The target is a pyridoxamine 5'-phosphate oxidase N-terminal domain-containing protein from Actinomycetes.

Target sequence: MGIPLADRQELLSQPLIAALSVSREDGRGPLTVPIWYDYTPGGEAWFVTGKDSLKAKLIKAAGRCTLMVERLDPTVRYVSVEGPVRIADAAEGDMEAMARRYLPPEAVGPYLAEAANYPPEVTIRLTPENWLSADLGAL

Starting nanobody, numbered sequentially along the chain rather than by an antibody scheme: QLQLVESGGGLVQAGGSMRLSCAASRNVLVYAVGWHRQAPGKQRELVAKILLTSTDYADSVKGRFTISRDNTKNTVYLQMNSLKVEDTAVYYCAARFLGYEQRYWGQGTQVTVSS

Predicted starting complex, target first:
């Protein structure tokens, strides 16, 4: 049981902190961590992460991942989307677009400058294939 | 690699004041920077943190401690007023780049509050 697709897409389109989840092959529970992401209704969800990060390695091995977002106001609502991924070196501008989505304007430049001190990023694009969602009402 | 060096600790009488400094090797505006402390026999606890313009404090220090940042000196301060014997601990500076999980730690500075 879920909410209408347009409502799922609307929630996912907000600059919320997503829970990223990706399976492992070693018998442990999935890696689950917070992540910045972007999504436009009808398209892919995407995020950047370090090329050699555990996230990137596990996602590359699994070929799929899950993003889940939630809100508490005006009603308790969550949306989870799962599907196949494609991975590429981060394009010029990917980091900036992500920073502008989540940071105040005055922090974007300093963030990008500091990010240059860190290992290179990949962009991971998730095709929404399977959805889970609910609206549980006001608390 | 970000390096953090704490200074300013020492011996102080209860009711007194002290300022700790955390000098960073680079600009820390876009880092979540926190002061943690560890008293003998206790677990390390977060005392105060600063990110951009946002600050937050443990209940035990609210109204007595103030965290601040000077971006021109790459330094984060912890102003500690109205010190109590229970504030005695090793104080550590920690920083995490926004959006990343790696955390950097200083080596700590001892604060001893005598009655």
């Amino acid at each position: 049981m879920g909410i209408p697709l347009a409502d799922r897409q609307e929630l996912l389109s907000q600059p919320l902190i997503a829970a990223l989840s990706v399976s492992r092959e070693d018998g442990r529970g999935p890696l689950t961590v917070p992540i910045w992401y972007d999504y436009t209704p009808g398209g892919e969800a995407w995020f950047v992460t370090g090329k050699d990060s555990l996230k990137a390695k596990l996602i590359k091995a699994a070929g799929r991942c899950t993003l889940m977002v939630e809100r508490l106001d005006p009603t308790v609502r969550y949306v989870s989307v799962e599907g196949p991924v494609r991975i590429a070196d981060a394009a010029e501008g990917d980091m900036e677009a992500m920073a502008r989505r989540y940071l105040p304007p005055e922090a974007v430049g300093p963030y990008l400058a500091e990010a240059a001190n860190y290992p290179p990023e990949v962009t991971i694009r998730l095709t929404p294939e399977n959805w889970l969602s609910a609206d549980l009402g006001a608390l | 690699q970000l390096q953090l060096v704490e200074s300013g600790g020492g011996l102080v009488q209860a009711g007194g004041s002290m300022r700790l400094s955390c000098a960073a090797s680079r600009n820390v505006l876009v880092y979540a920077v926190g002061w943690h402390r560890q008293a003998p026999g206790k677990q390390r606890e977060l005392v105060a943190k600063i990110l951009l313009t946002s600050t937050d404090y443990a209940d035990s220090v609210k109204g007595r401690f103030t965290i601040s940042r000077d971006n021109t000196k790459n330094t984060v301060y912890l102003q500690m007023n109205s010190l109590k014997v229970e504030d005695t601990a090793v104080y550590y500076c920690a920083a995490r780049f926004l959006g990343y999980e790696q955390r950097y730690w200083g080596q700590g500075t001892q604060v001893t509050v005598s009655s």

All structures and binding effects described here, however plausible, are computed predictions rather than measurements.

What does L29F+G99N do to the starting nanobody? The variant is expected to be a stronger binder and becomes the incumbent, the design on which further mutations are made. In CDR1, Leu29 touches only the target's Pro110, whereas the larger Phe29 also covers Glu106 and Ala107 on the same helical stretch. In CDR3, Gly99 has no lasting contact, while Asn99 rests against the target's Trp36. Both mutations add packing, so neither can be given the credit alone.

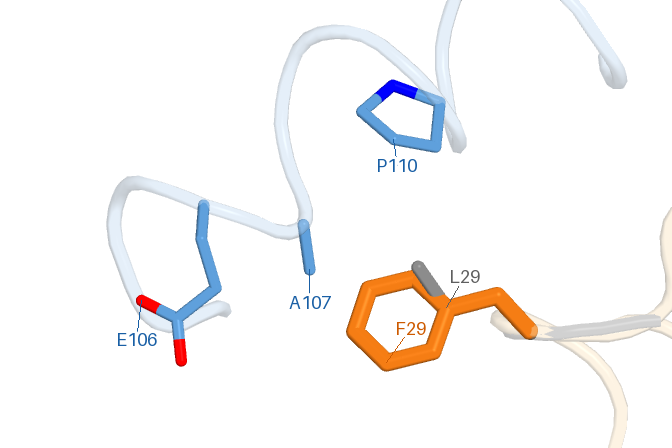
L29F is shown with the old side chain in gray, the new one in orange, and the target's Glu106, Ala107 and Pro110 in blue. Each close-up shows one of several predicted models, with close polar atoms joined by dashes; a bond that most other predictions lack is treated as absent in the text.

How does F97M, in CDR3, compare with that incumbent? It is expected to give a stronger binder, and Met97 is carried forward. Methionine lies against the same target residues as phenylalanine: Tyr111, Glu114, Ala115 and Tyr118. Elsewhere, the binder's Arg26 gains packing against Glu114, while its Leu98 loses packing against Tyr111 and its Tyr104 loses a hydrogen bond to Tyr118. These exchanges do not clearly explain the gain, but a flexible side chain may fit the site better than a rigid ring.

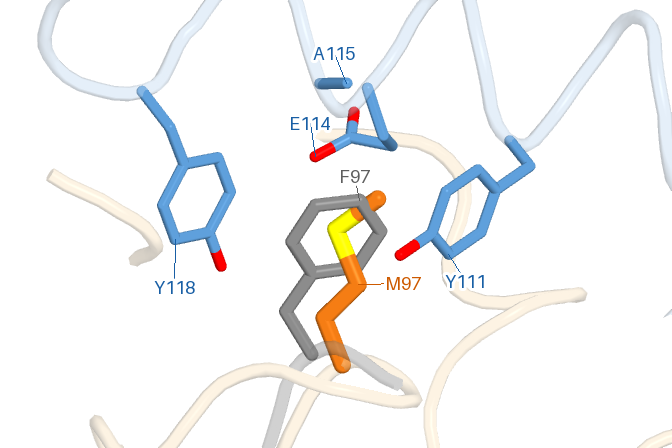
F97M is shown among the target's Tyr111, Glu114, Ala115 and Tyr118.

What follows from M97Y at the same position? A far weaker binder is expected, so Met97 stays. Methionine nestles among the target's Tyr111, Glu114, Ala115 and Tyr118, but with tyrosine the nanobody cannot be placed reliably on the target. Since phenylalanine does fit here, one inference is that the added hydroxyl finds too little room or no hydrogen-bonding partner.

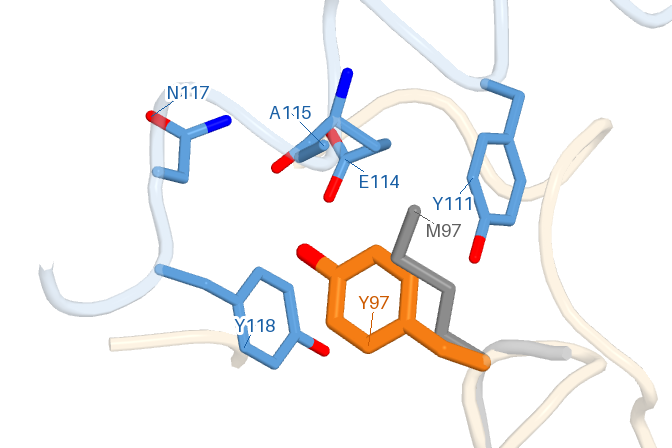
M97Y is laid onto the earlier design's pose, beside the target's Tyr111, Glu114, Ala115, Asn117 and Tyr118.

What is the effect of R26T in CDR1? This variant is expected to be a weaker binder and is set aside. The binder's Arg26 forms a salt bridge with the target's Glu114 and lies along both Glu114 and Asn117. Threonine still touches Glu114 and hydrogen-bonds to it, but is uncharged and no longer reaches Asn117. A short, neutral donor seems an incomplete substitute for a long, positive side chain beside this acidic residue.

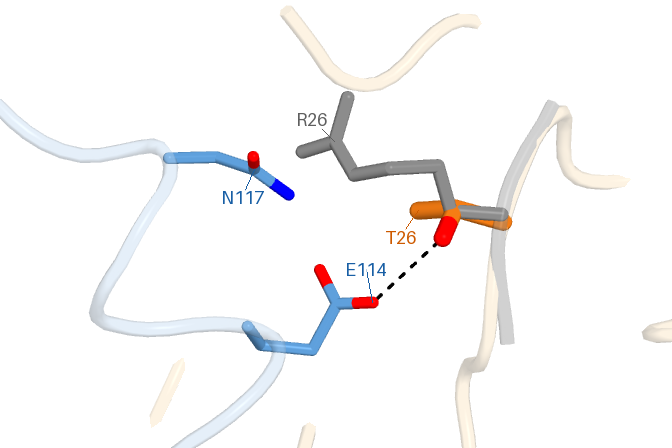
R26T appears next to the target's Glu114 and Asn117.

How does the nanobody fare with Y31I, also in CDR1? It is expected to be a much weaker binder, and the incumbent stands. The binder's Tyr31 leans on the target's Glu114 and hydrogen-bonds to Glu114 and Tyr118. The isoleucine variant yields no trustworthy model of the complex, so its contacts are unknown. Its side chain cannot form hydrogen bonds, however, which plausibly contributes to the loss.

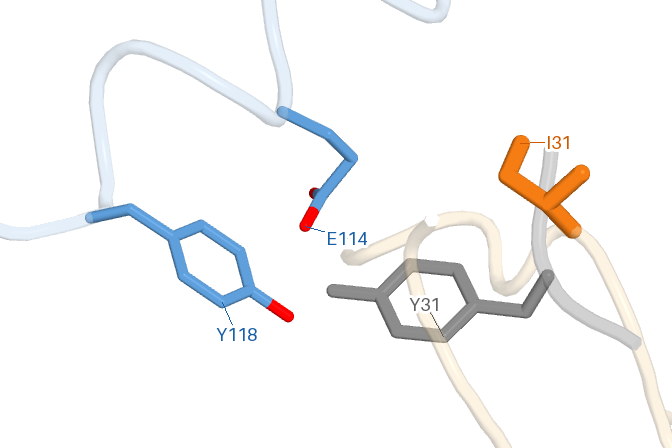
Y31I is overlaid on the earlier design's pose, with the target's Glu114 and Tyr118.

What happens when CDR3 receives M97P+Q102R? The pair is expected to make a far weaker binder, and neither mutation is kept. In the incumbent, Met97 sits against the target's helix around Tyr111 and Ala115, while the binder's Gln102 has no consistent partner on the target. The variant's binding arrangement is too uncertain to read. Proline is short and restricts the backbone, so it could remove packing and distort the loop, but its effect cannot be separated from that of Arg102.

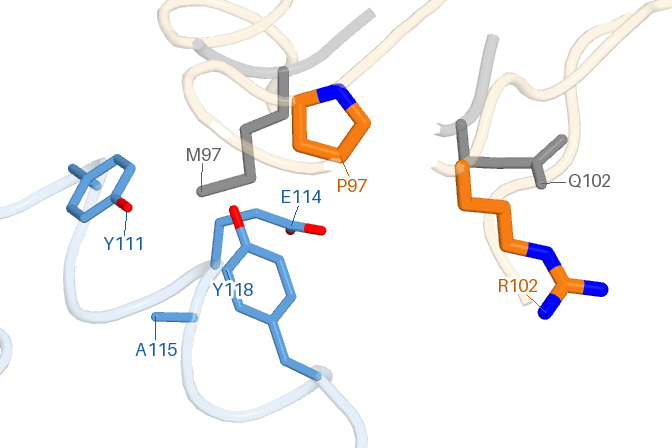
M97P+Q102R is shown with the target's Tyr111, Glu114, Ala115 and Tyr118.

Where does R26Y stand against the incumbent? It falls well behind, as the variant is expected to be a much weaker binder. Arg26, which is retained, pairs with the target's Glu114 and touches Asn117, whereas no dependable placement emerges for the tyrosine variant. Like threonine, tyrosine gives up the positive charge. Its bulky ring may also be harder to accommodate, which would account for the larger penalty.

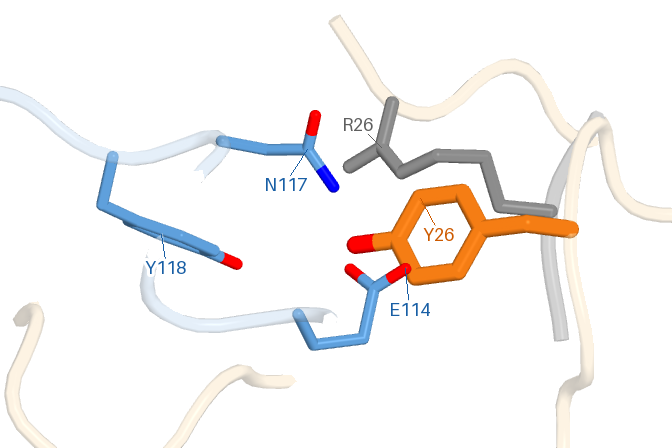
R26Y is superimposed on the earlier design's pose, near the target's Glu114, Asn117 and Tyr118.

What does Y31V do in CDR1? The expectation is a far weaker binder, so Tyr31 remains. Valine cannot reproduce tyrosine's side-chain hydrogen bonds to the target's Glu114 and Tyr118, and the modelled complex is too doubtful to show any replacement contacts. Together with Y31I, this suggests that a branched hydrocarbon is not enough here, although neither variant separates the value of the ring from that of its hydroxyl.

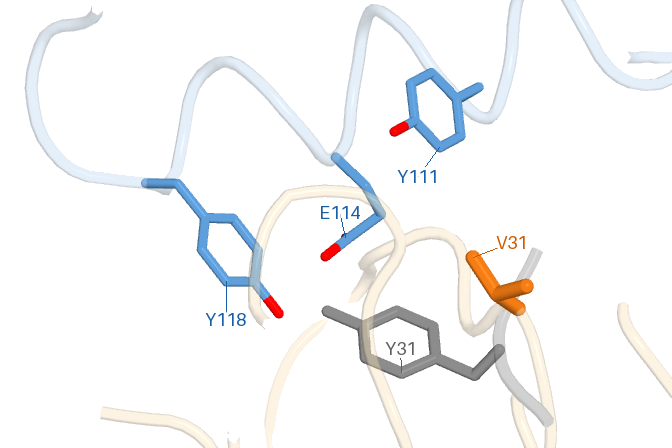
Y31V is laid onto the earlier design's pose, alongside the target's Tyr111, Glu114 and Tyr118.

How does F29Q, which exchanges a ring for a polar amide, affect binding? The variant is expected to be about as strong a binder as the incumbent, which keeps Phe29. Glutamine preserves the contact with the target's Pro110 but gives up those with Glu106 and Ala107. The wider coverage of phenylalanine thus appears to add little, a reminder that touching more of the target need not improve a design.

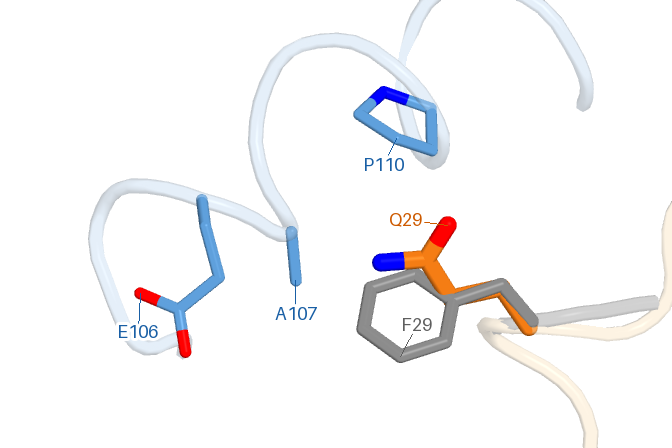
F29Q is shown facing the target's Glu106, Ala107 and Pro110.

What comes of N27R+N99T, spanning CDR1 and CDR3? A much weaker binder is expected, and both mutations are dropped. The binder's Asn27 only grazes the target's Glu114, while Arg27 lies against Pro110 and Glu114. In the incumbent, Asn99 touches the target's Trp36 and hydrogen-bonds to its backbone; Thr99 keeps the packing but bonds to the target's Tyr111 instead. Tyr111 also gains contact with the binder's Tyr100 and loses its backbone hydrogen bond with the binder's Leu98. The rearranged hydrogen bonds may outweigh the added packing, though neither mutation is tested alone.

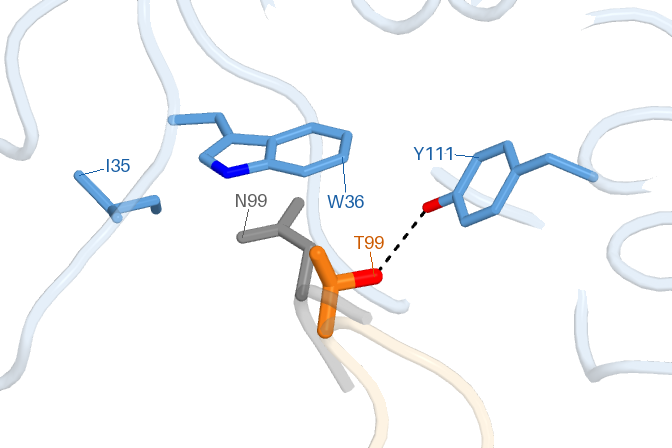
N99T is shown with the target's Ile35, Trp36 and Tyr111.

What if N27D places a negative charge in CDR1? The nanobody is expected to be neither a stronger nor a weaker binder, and Asn27 stays. Aspartate, like asparagine, makes only glancing contact with the target's Glu114. Two acidic groups can repel each other, but this position probably lies too near the edge of the interface for that to matter much.

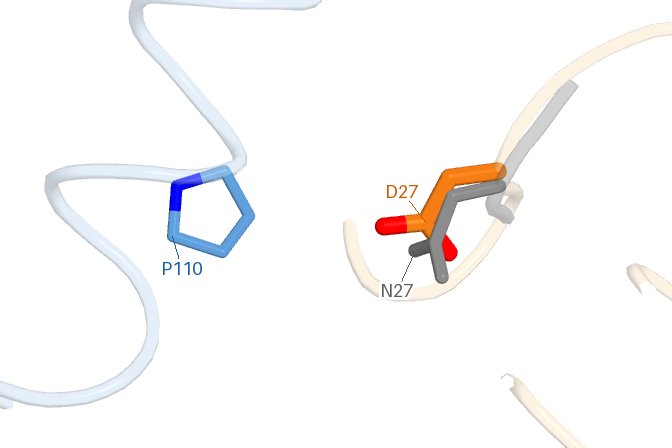
N27D appears with the target's Pro110.

How does Y100M in CDR3 turn out? It is expected to give a binder of similar strength, leaving the incumbent in place. The binder's Tyr100 rests on the target's Tyr118 and hydrogen-bonds to Glu121, a strand residue. Methionine keeps the contact with Tyr118 without that bond, which suggests that the link to Glu121 is dispensable.

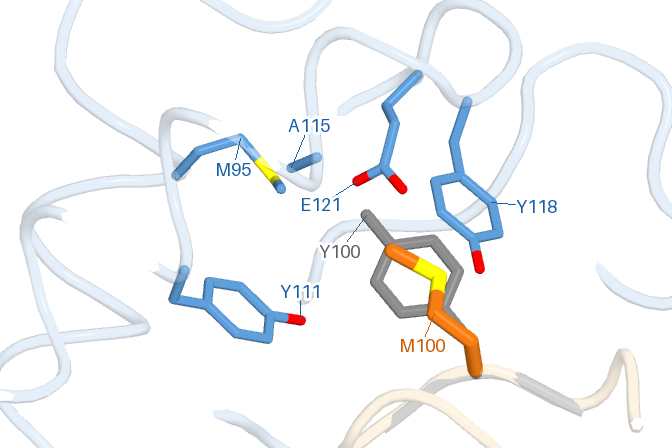
Y100M is shown among the target's Met95, Tyr111, Ala115, Tyr118 and Glu121.

What do the two new charges of T53E+Y100R bring? The variant is expected to be a comparable binder and is not adopted. Position 53, in CDR2, has no persistent contact with the target as either threonine or glutamate. Arg100 lies against the target's Tyr118, as tyrosine does, and replaces the hydrogen bond to Glu121 with a salt bridge. The cost of drawing charged groups out of water may offset their attraction, although opposing effects of the two mutations cannot be excluded.

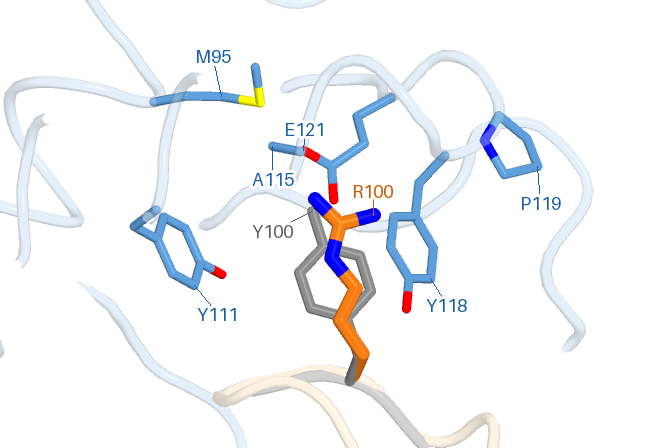
Y100R is shown with nearby target residues, including Tyr111, Tyr118 and Glu121.

What results from shortening a CDR2 side chain with L51V? This variant is expected to be a stronger binder and takes over as the incumbent. Neither Leu51 nor Val51 is in regular contact with the target, so the contacts do not explain the improvement. An indirect effect on the shape of CDR2 is conceivable, since the neighboring Leu52 touches the target's Pro104, but that is conjecture.

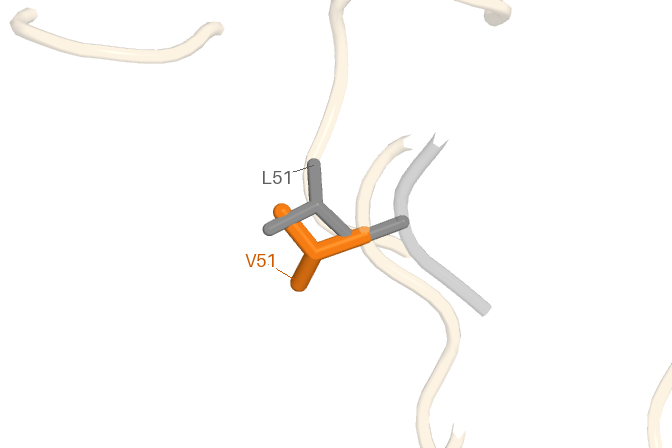
L51V is shown with no target residue close enough to be drawn.

How does this incumbent respond to F29H in CDR1? It is expected to become a weaker binder, so Phe29 is retained. Phenylalanine spans the target's Glu106, Ala107 and Pro110, while histidine touches only Ala107. The glutamine variant also covers less of the target, yet it keeps Pro110 and holds level. The comparison points to Pro110, whose ring offers a nonpolar surface, as the more important partner.

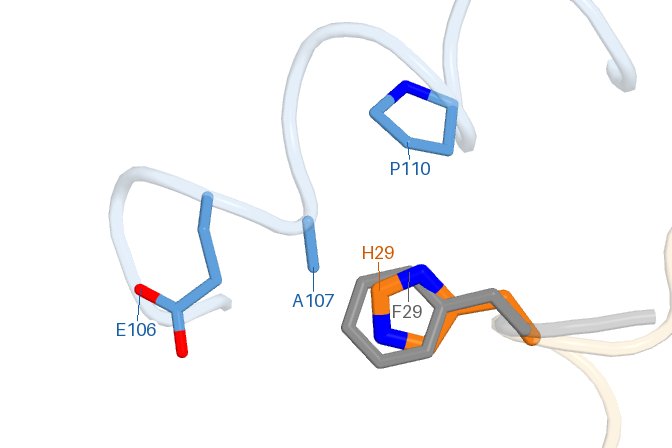
F29H appears beside the target's Glu106, Ala107 and Pro110.

What is the outcome of N99W+Y100M, at adjacent CDR3 positions? The combination is expected to be a far weaker binder and is discarded. Trp99 spreads over the target's Ile17, Pro34 and Trp36, but lacks the hydrogen bond that Asn99 makes to the Trp36 backbone. The binder's Leu98 also loses its contact with Trp36. Met100 keeps the packing against the target's Tyr118 and loses the bond to Glu121. Because Y100M alone changes little in the previous incumbent, Trp99 is the likelier cause, perhaps through the missing backbone bond and crowding of Leu98.

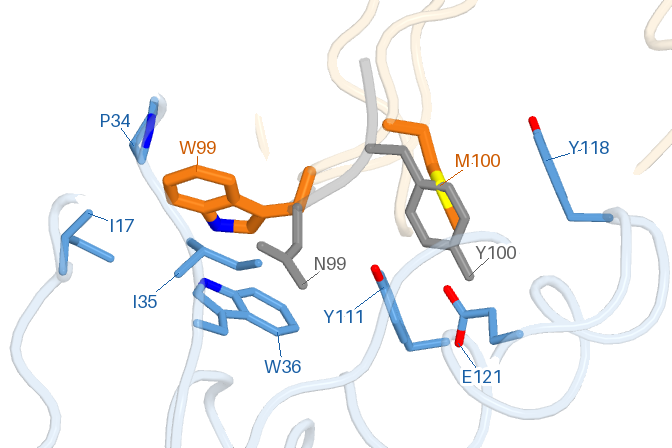
N99W+Y100M is shown with target residues including Ile17, Pro34, Trp36, Tyr118 and Glu121.

What does M97V do in CDR3? A much weaker binder is expected, and Met97 holds its place. Methionine reaches the target's Tyr111, Glu114, Ala115 and Tyr118, whereas the valine variant settles into no credible bound arrangement. Valine is hydrophobic too, but it is short and branches close to the backbone. Read alongside the phenylalanine, tyrosine and proline variants, this suggests that the site rewards reach combined with flexibility.

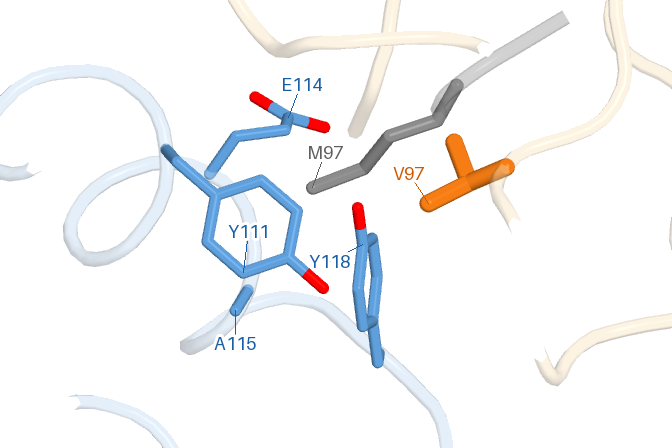
M97V is shown against the target's Tyr111, Glu114, Ala115 and Tyr118.

The best design of the series carries L29F+L51V+F97M+G99N and is expected to be a far stronger binder than the starting nanobody. Its interface is predicted with confidence.

Its sequence is: QLQLVESGGGLVQAGGSMRLSCAASRNVFVYAVGWHRQAPGKQRELVAKIVLTSTDYADSVKGRFTISRDNTKNTVYLQMNSLKVEDTAVYYCAARMLNYEQRYWGQGTQVTVSS

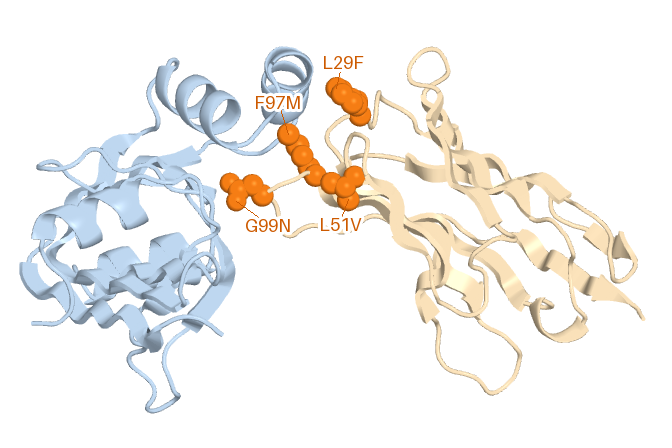
The whole final complex is shown with the target in pale blue, the binder in pale orange, and the side chains that differ from the start as orange spheres.

Against this target, the predictions favor a binder whose CDR1 and CDR3 together grip the helical surface from Pro110 to Asn117 and the adjoining Tyr118. The clearest preferences in the binder are a long, positive arginine at 26 to pair with the target's Glu114, a tyrosine at 31 to hydrogen-bond with Glu114 and Tyr118, and a flexible, nonpolar methionine at 97. Beside them, the binder's Leu98 and Asn99 hold the target's Trp36, and a small amide able to bond to its backbone seems suited to 99, though that evidence comes from paired mutations. In the final model, the binder's Val30 and Leu52 add nonpolar packing, and its Glu101 forms a salt bridge with the target's Lys55.

Other binder positions allow more freedom. Position 29 accepts phenylalanine or glutamine, both of which reach the target's Pro110, and position 100 accepts several long side chains that lie against Tyr118. Asparagine and aspartate serve equally at 27, while valine is favored over leucine at 51 without any steady contact.

The predictions argue against removing the charge at 26, putting histidine at 29 or branched hydrocarbons at 31, and using tyrosine, valine or probably proline at 97. They also caution against adding surface contact at the expense of the backbone hydrogen bonds involving the binder's Leu98 and Asn99.